# A nanobody against ribosomal protein bS16

The site on bacterial bS16, a protein of the small ribosomal subunit, posed a mixed chemical problem. Tyrosine and proline rings lay among arginines, a lysine and an aspartate, spread over helices, strands and loops. A binder had to cover the nonpolar surfaces while leaving the polar groups suitable partners.

Target sequence: MATTIRLTRTGAKKQPSYRVVVADSRYPRDGRHIEIIGYYNPTREPVELKINEEKALKWLRQGAQPSDTVKYLLTKAGVMEKFKASAGK

Starting nanobody (VHH) sequence: QVQLVESGGGLVQAGGSLRLSCAASGRIDSNYVMAWFRQAPGKEREFVAAVFYDGVAYYADSVKGRFTISRDNAKNTVFLQMNSLKPEDTAVYYCAAVRLDYSFSNADDYDYWGQGTQVTVSS

Modelled complex:
């Protein structure tokens, strides 16, 4: 099973926001996700980024592949640094 | 509707530098990653660099340490500073923009493209 972590768009057309979700890459993109692990609102001032760190690390350790933007967000939140540190042990 | 216009290309000697600019019109905001791609004759379009609204940048391995991407959000402009140029950097360089929920390293995901500017590096 190929598991990914990606953004799904939510909110109004003029104020887009995003959920950070774990999904099976084989399923239709608009149908299902396994779990929501955070959200991102880039149009807010200050920018709103919330990641459930425990859930994110769990899925990363199980091999979930973050999209390009999710990798950026997890790095910004300090999660990728923690994941790399734990992988070294 | 967005238009992207590149400038700054030209002919340069190996080891030289060029600075590319890309002026964006329309609604390029914090929901977009801005990027540069390049296409050499007979090759597919290849990712060069991407920059997020807050200035965080990502680079292809072939250009790391030599190229710097940046964006000036107030002027809606993206730059590519290219140093230590090599003949293999010769290509048409394209400015591009993609929404956050797509992949910035995959050319097929991009919404908007500029017309391209030629960079030629002579040996």

Numbering is sequential along each chain and follows no antibody scheme. Nothing was measured in the lab: every structure and every effect was computed. Each variant was made from the incumbent, the best design up to that point, and compared with it. All substitutions were in the binder.

## The target's helical face

It would seem that F104V, in CDR3, left predicted affinity far lower. F104 had packed against the target's D68 and hydrogen-bonded to it through the backbone, whereas the variant could not be docked with confidence. Valine keeps those backbone atoms, so the loss of the ring, or a change in loop shape, was the likelier cause.

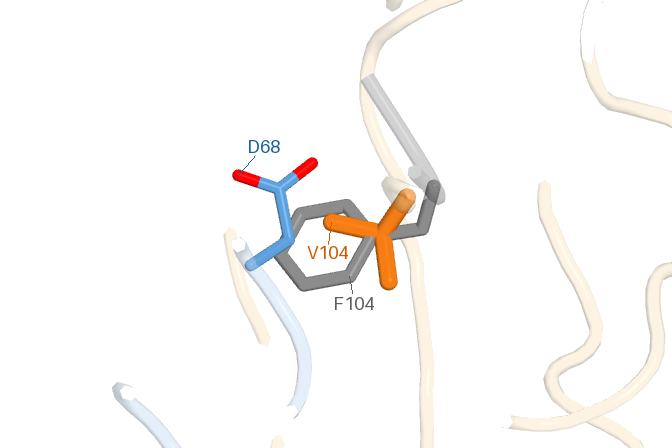
F104V, overlaid on the incumbent's pose beside target D68, with the old side chain gray, the new one orange and target residues blue. The close-ups each come from a single predicted structure, whose polar contacts are dashed; only those that persist from model to model count as bonds in the text.

With F52Y in CDR2, the binder's hold on the target was predicted to tighten. Phenylalanine had rested against the target's T69 and Y72. Tyrosine kept both contacts and added a hydrogen bond to T69, suggesting that its hydroxyl found a partner without disturbing the ring's fit. This variant became the incumbent.

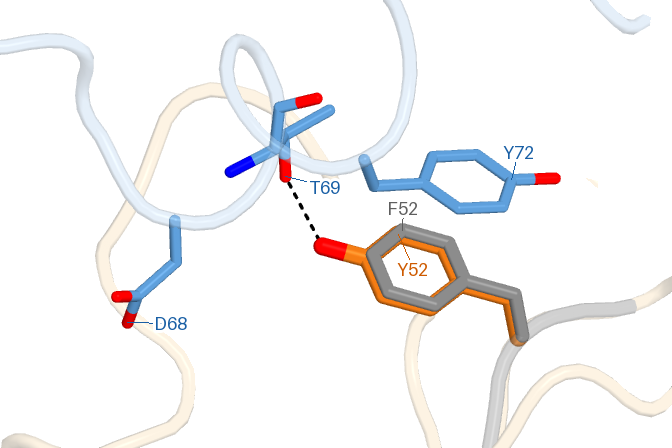
F52Y with target D68, T69 and Y72.

## The polar contacts of CDR3

The binder with R99Q was a comparable hit to the incumbent in the prediction. R99 had lain against the target's R9, bringing two positive charges together, and glutamine replaced that pairing with a hydrogen bond. The contacts did not explain why this brought no gain, and R99 stayed.

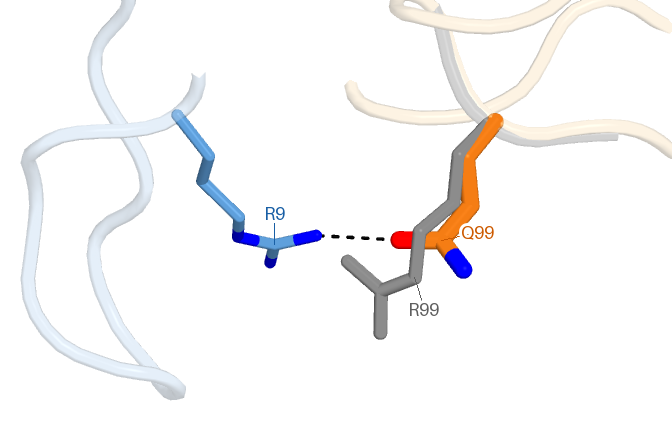
R99Q with target R9.

With S103I, the binder likely ranked far below the incumbent. Serine had hydrogen-bonded to the target's D68, and no reliable complex emerged with isoleucine. A branched hydrocarbon cannot donate that bond and may also have crowded the aspartate.

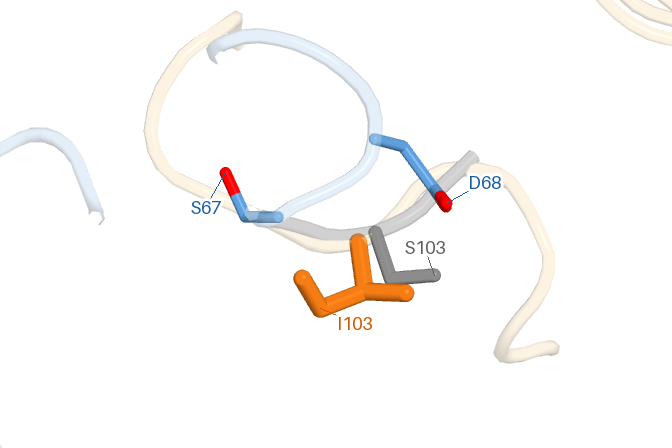
S103I with target S67 and D68.

D101N/S103L appeared to leave predicted affinity much lower. D101 had packed on the target's Y18 and made a backbone hydrogen bond to its R29, while S103 had bonded to D68. The variant, missing both a negative charge and a hydroxyl, had no dependable binding mode. Leucine may have repeated isoleucine's problem at 103, but the two effects could not be separated.

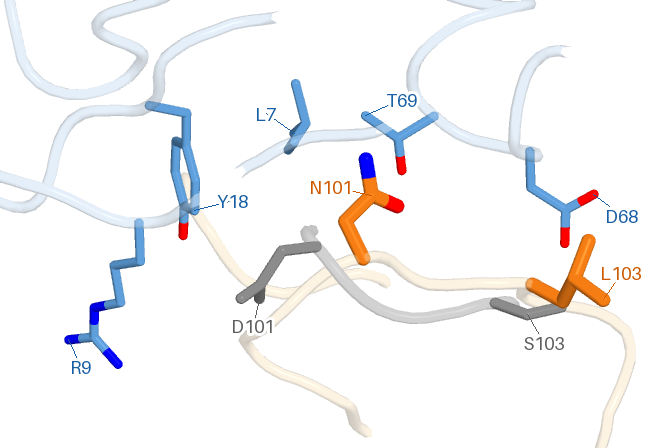
D101N/S103L, overlaid on the incumbent's pose, with target L7, R9, Y18, D68 and T69.

## Aromatic surfaces and the R29 edge

With Y58K in CDR2, the hold on the target was expected to loosen. Y58 had packed against the target's Y72, but lysine made no lasting contact. A flexible, charged chain was presumably a poor replacement for a flat ring here.

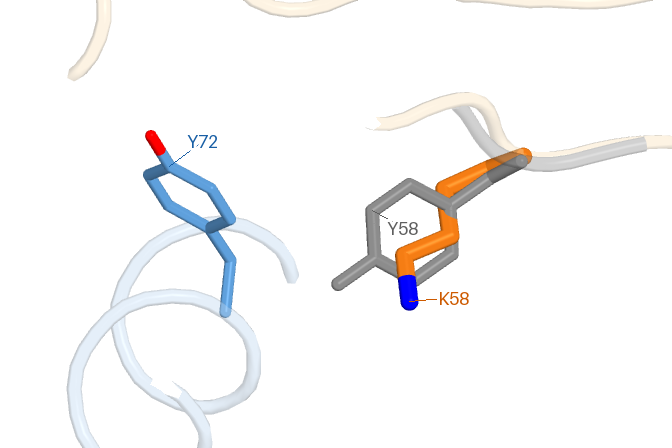
Y58K with target Y72.

The binder with L100Y was a much weaker predicted hit than the incumbent. L100, in CDR3, had nestled among the target's Y18, Y40, P42 and T69, with a backbone hydrogen bond to T69. The tyrosine variant had no convincing pose, perhaps because this hollow could not take a longer, rigid side chain with a polar tip.

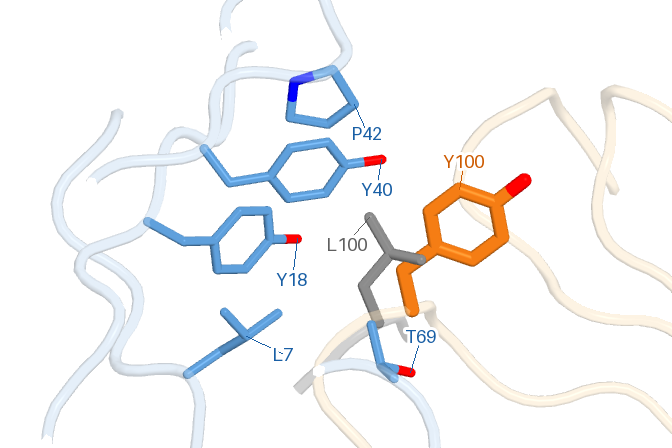
L100Y with target L7, Y18, Y40, P42 and T69.

With Y102E, the binder likely ranked alongside the incumbent. Packing against the target's R29 gave way to a salt bridge with it, while the binder's N31 lost its hydrogen bond to target Y18. The gain and loss may have cancelled, or an ion pair here may have been worth no more than the ring. Y102 was retained.

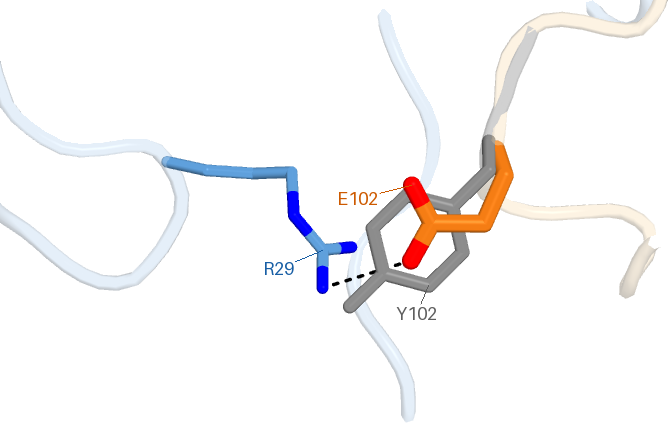
Y102E with target R29.

It would seem that D101L left computed affinity far lower. The aspartate's packing on target Y18 and backbone bond to R29 gave way to an uncertain placement of the whole binder. Leucine might have suited an aromatic neighbour, but with the target's R9 and R29 nearby, a small acid probably fitted the surroundings better.

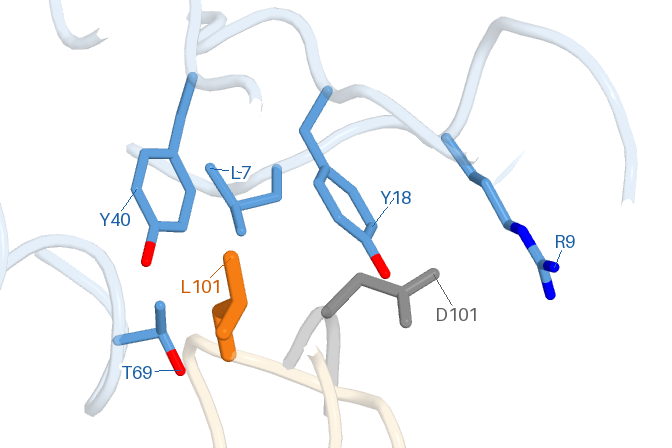
D101L, overlaid on the incumbent's pose, with target L7, R9, Y18, Y40 and T69.

## Around D68 and T69

With Y52H/S103K, the binder's hold was predicted to loosen greatly. Y52 had packed on the target's T69 and Y72 and bonded to T69, and S103 had bonded to D68. No trustworthy complex remained. Histidine lacks tyrosine's reach, and lysine, though opposite in charge to D68, is much longer than serine, so either or both could have been responsible.

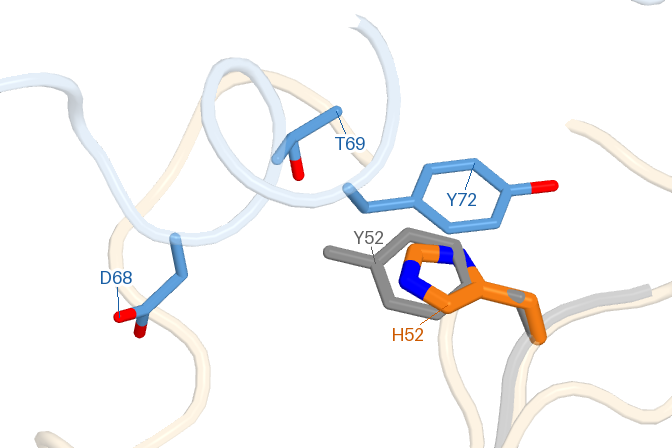
Y52H from the double variant, overlaid on the incumbent's pose, with target D68, T69 and Y72.

The binder with D101F/S105L was a far weaker hit in the prediction. D101 had contacted the target's Y18 and R29, and S105 had hydrogen-bonded to D68 through both backbone and side chain. With bulky nonpolar residues at both positions, the binder could not be placed reliably. This agreed with D101L, though neither substitution was isolated.

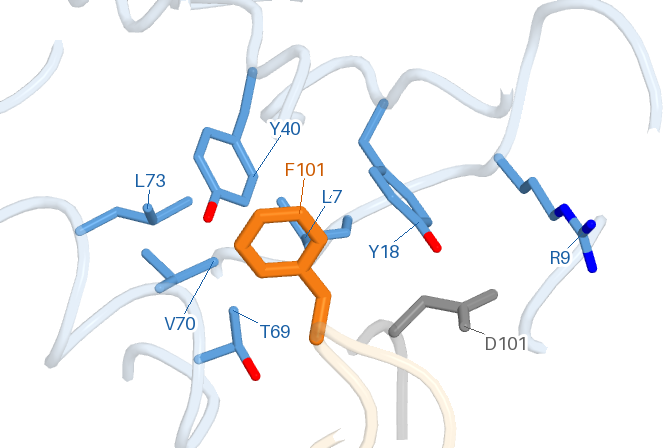
D101F from the double variant, overlaid on the incumbent's pose, with target L7, R9, Y18, Y40, T69, V70 and L73.

With S105I, the binder likely ranked below the incumbent. Serine's hydrogen bonds to the target's D68 disappeared, and isoleucine only grazed that residue. The hydroxyl seemed useful here, although the penalty was smaller than for the same substitution at 103.

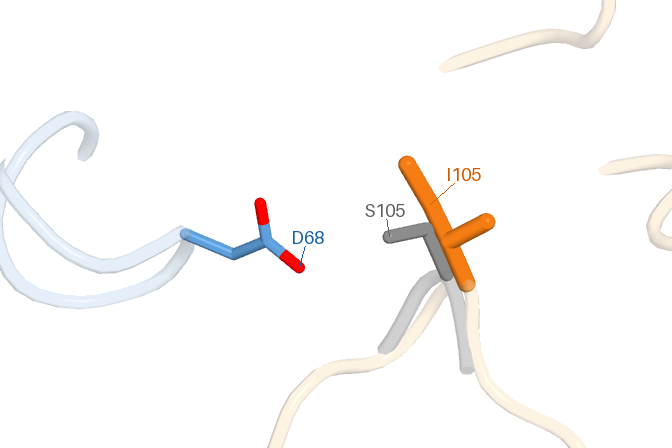
S105I with target D68.

L100E appeared to leave predicted affinity much lower. Leucine had filled the space between the target's Y18, Y40, P42 and T69, and glutamate gave no credible pose. Burying a charge among those rings would be costly. Together with L100Y, this suggested a need for a compact, nonpolar side chain.

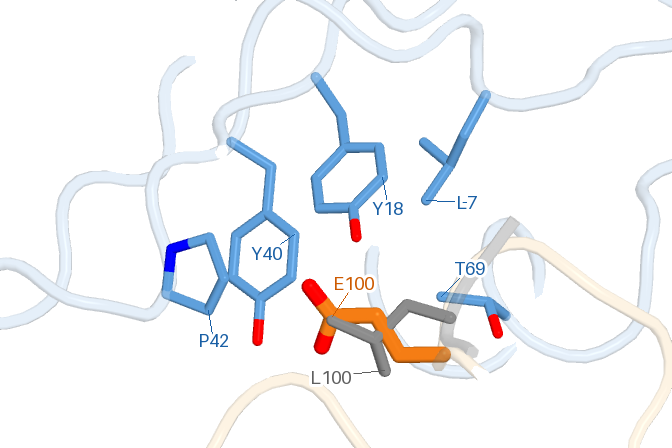
L100E, overlaid on the incumbent's pose, with target L7, Y18, Y40, P42 and T69.

With Y52W, the hold on the target was expected to loosen sharply. Tyrosine had combined packing on the target's T69 and Y72 with a hydrogen bond to T69, whereas tryptophan left the docking uncertain. Phenylalanine had been accommodated without a hydroxyl, so the width of the double ring was the more plausible problem.

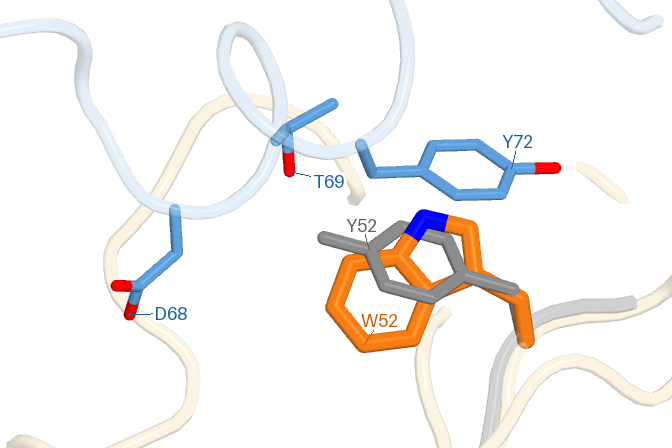
Y52W, overlaid on the incumbent's pose, with target D68, T69 and Y72.

## Y72, D68 and the target's loops

The binder with V56L, in CDR2, was a much weaker predicted hit. Leucine still packed on the target's Y72, as valine had. In CDR1, however, S30 lost its packing on target P42 and N31 its hydrogen bond to target Y18. The longer side chain may have shifted the whole binder, which the local contact alone would not have revealed.

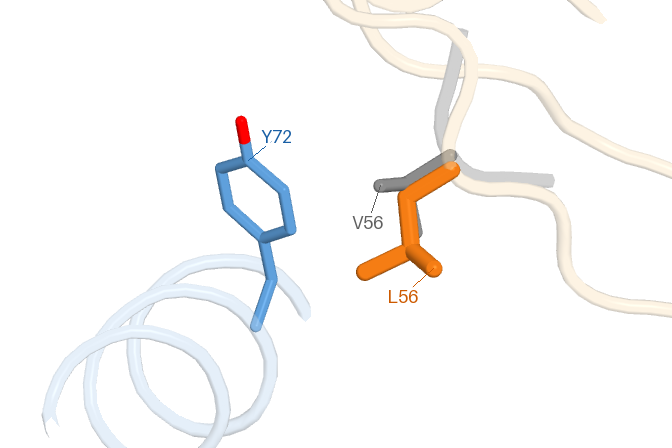
V56L with target Y72.

With S103P, the binder likely ranked below the incumbent. Proline could not reproduce serine's hydrogen bond to the target's D68 and scarcely reached it. The drop was milder than with isoleucine, consistent with both the hydroxyl and small size mattering here.

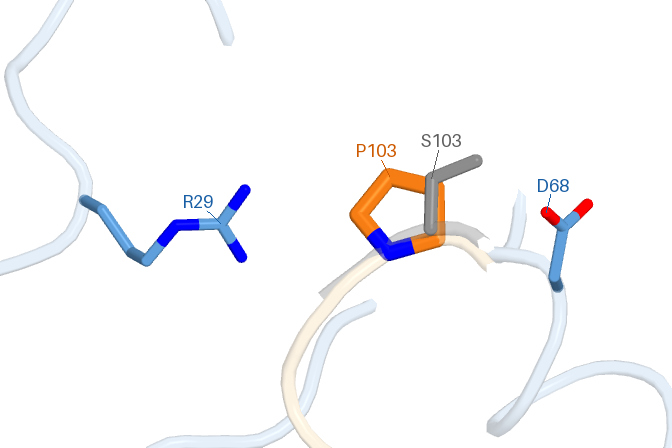
S103P with target R29 and D68.

It would seem that N31Y/D109Y left predicted affinity higher. In CDR1, N31 had packed on the target's P16 and bonded to Y18. Y31 spread across Q15, P16, Y18, P42 and T43 and hydrogen-bonded to the backbone of Q15 and P16. Position 109, in CDR3, made no persistent target contact before or after.

Elsewhere, the binder's L100 lost its packing on T69, and D101 and S105 lost their backbone bonds to R29 and D68, respectively. The broad contact of Y31 was a plausible source of the gain, but neither substitution was tested alone. Both were carried forward.

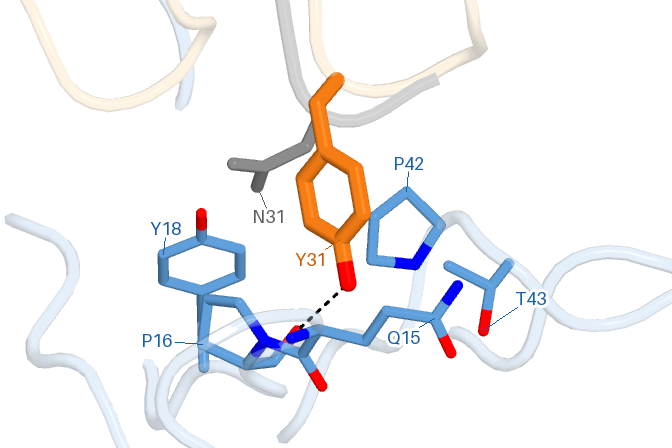
N31Y with target Q15, P16, Y18, P42 and T43.

## What the target wants from a binder

The best design overall carried N31Y/F52Y/D109Y. It was predicted to bind far better than the starting nanobody, with moderate confidence in the modelled interface.

Final sequence: QVQLVESGGGLVQAGGSLRLSCAASGRIDSYYVMAWFRQAPGKEREFVAAVYYDGVAYYADSVKGRFTISRDNAKNTVFLQMNSLKPEDTAVYYCAAVRLDYSFSNADYYDYWGQGTQVTVSS

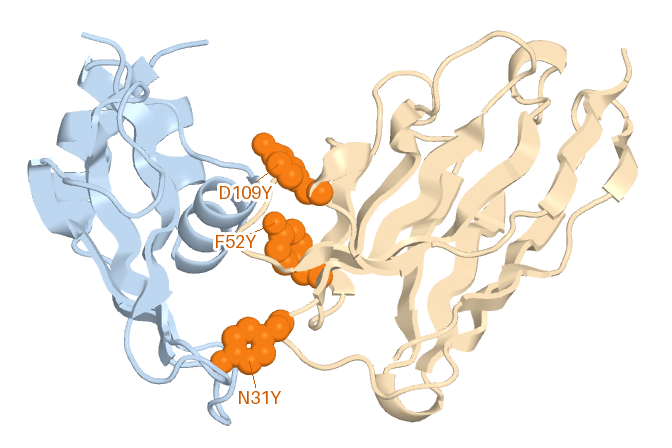
The final complex, with the target pale blue, the binder pale orange and side chains that differ from the start shown as orange spheres.

In CDR3, the predictions favored a compact hydrophobe, L100, against the target's Y18, Y40 and P42. Beside it they favored the small acid D101, which in the final model formed a salt bridge with target R9. The target's D68 was best served by the hydroxyl of S103 and by the ring and backbone of F104. Serine was also preferred to isoleucine at 105, although its contact was absent from the final model.

In CDR2, the predictions favored tyrosine at 52, to pack on and hydrogen-bond with the target's T69, and a small V56 and aromatic Y58 against Y72. The binder's D54 bonded to target Y72 and paired with K76 but was never varied. In CDR1, tyrosine at 31 covered the target's loops around P16 and P42, though it was favored only in combination with Y109.

The predictions argued against extra bulk at binder positions 52, 56 and 100, charge at 58 or 100, a small aliphatic residue at 104, and nonpolar replacements at 101, 103 and 105. Positions 99 and 102 tolerated the substitutions tried, but better charge matching there brought no predicted gain.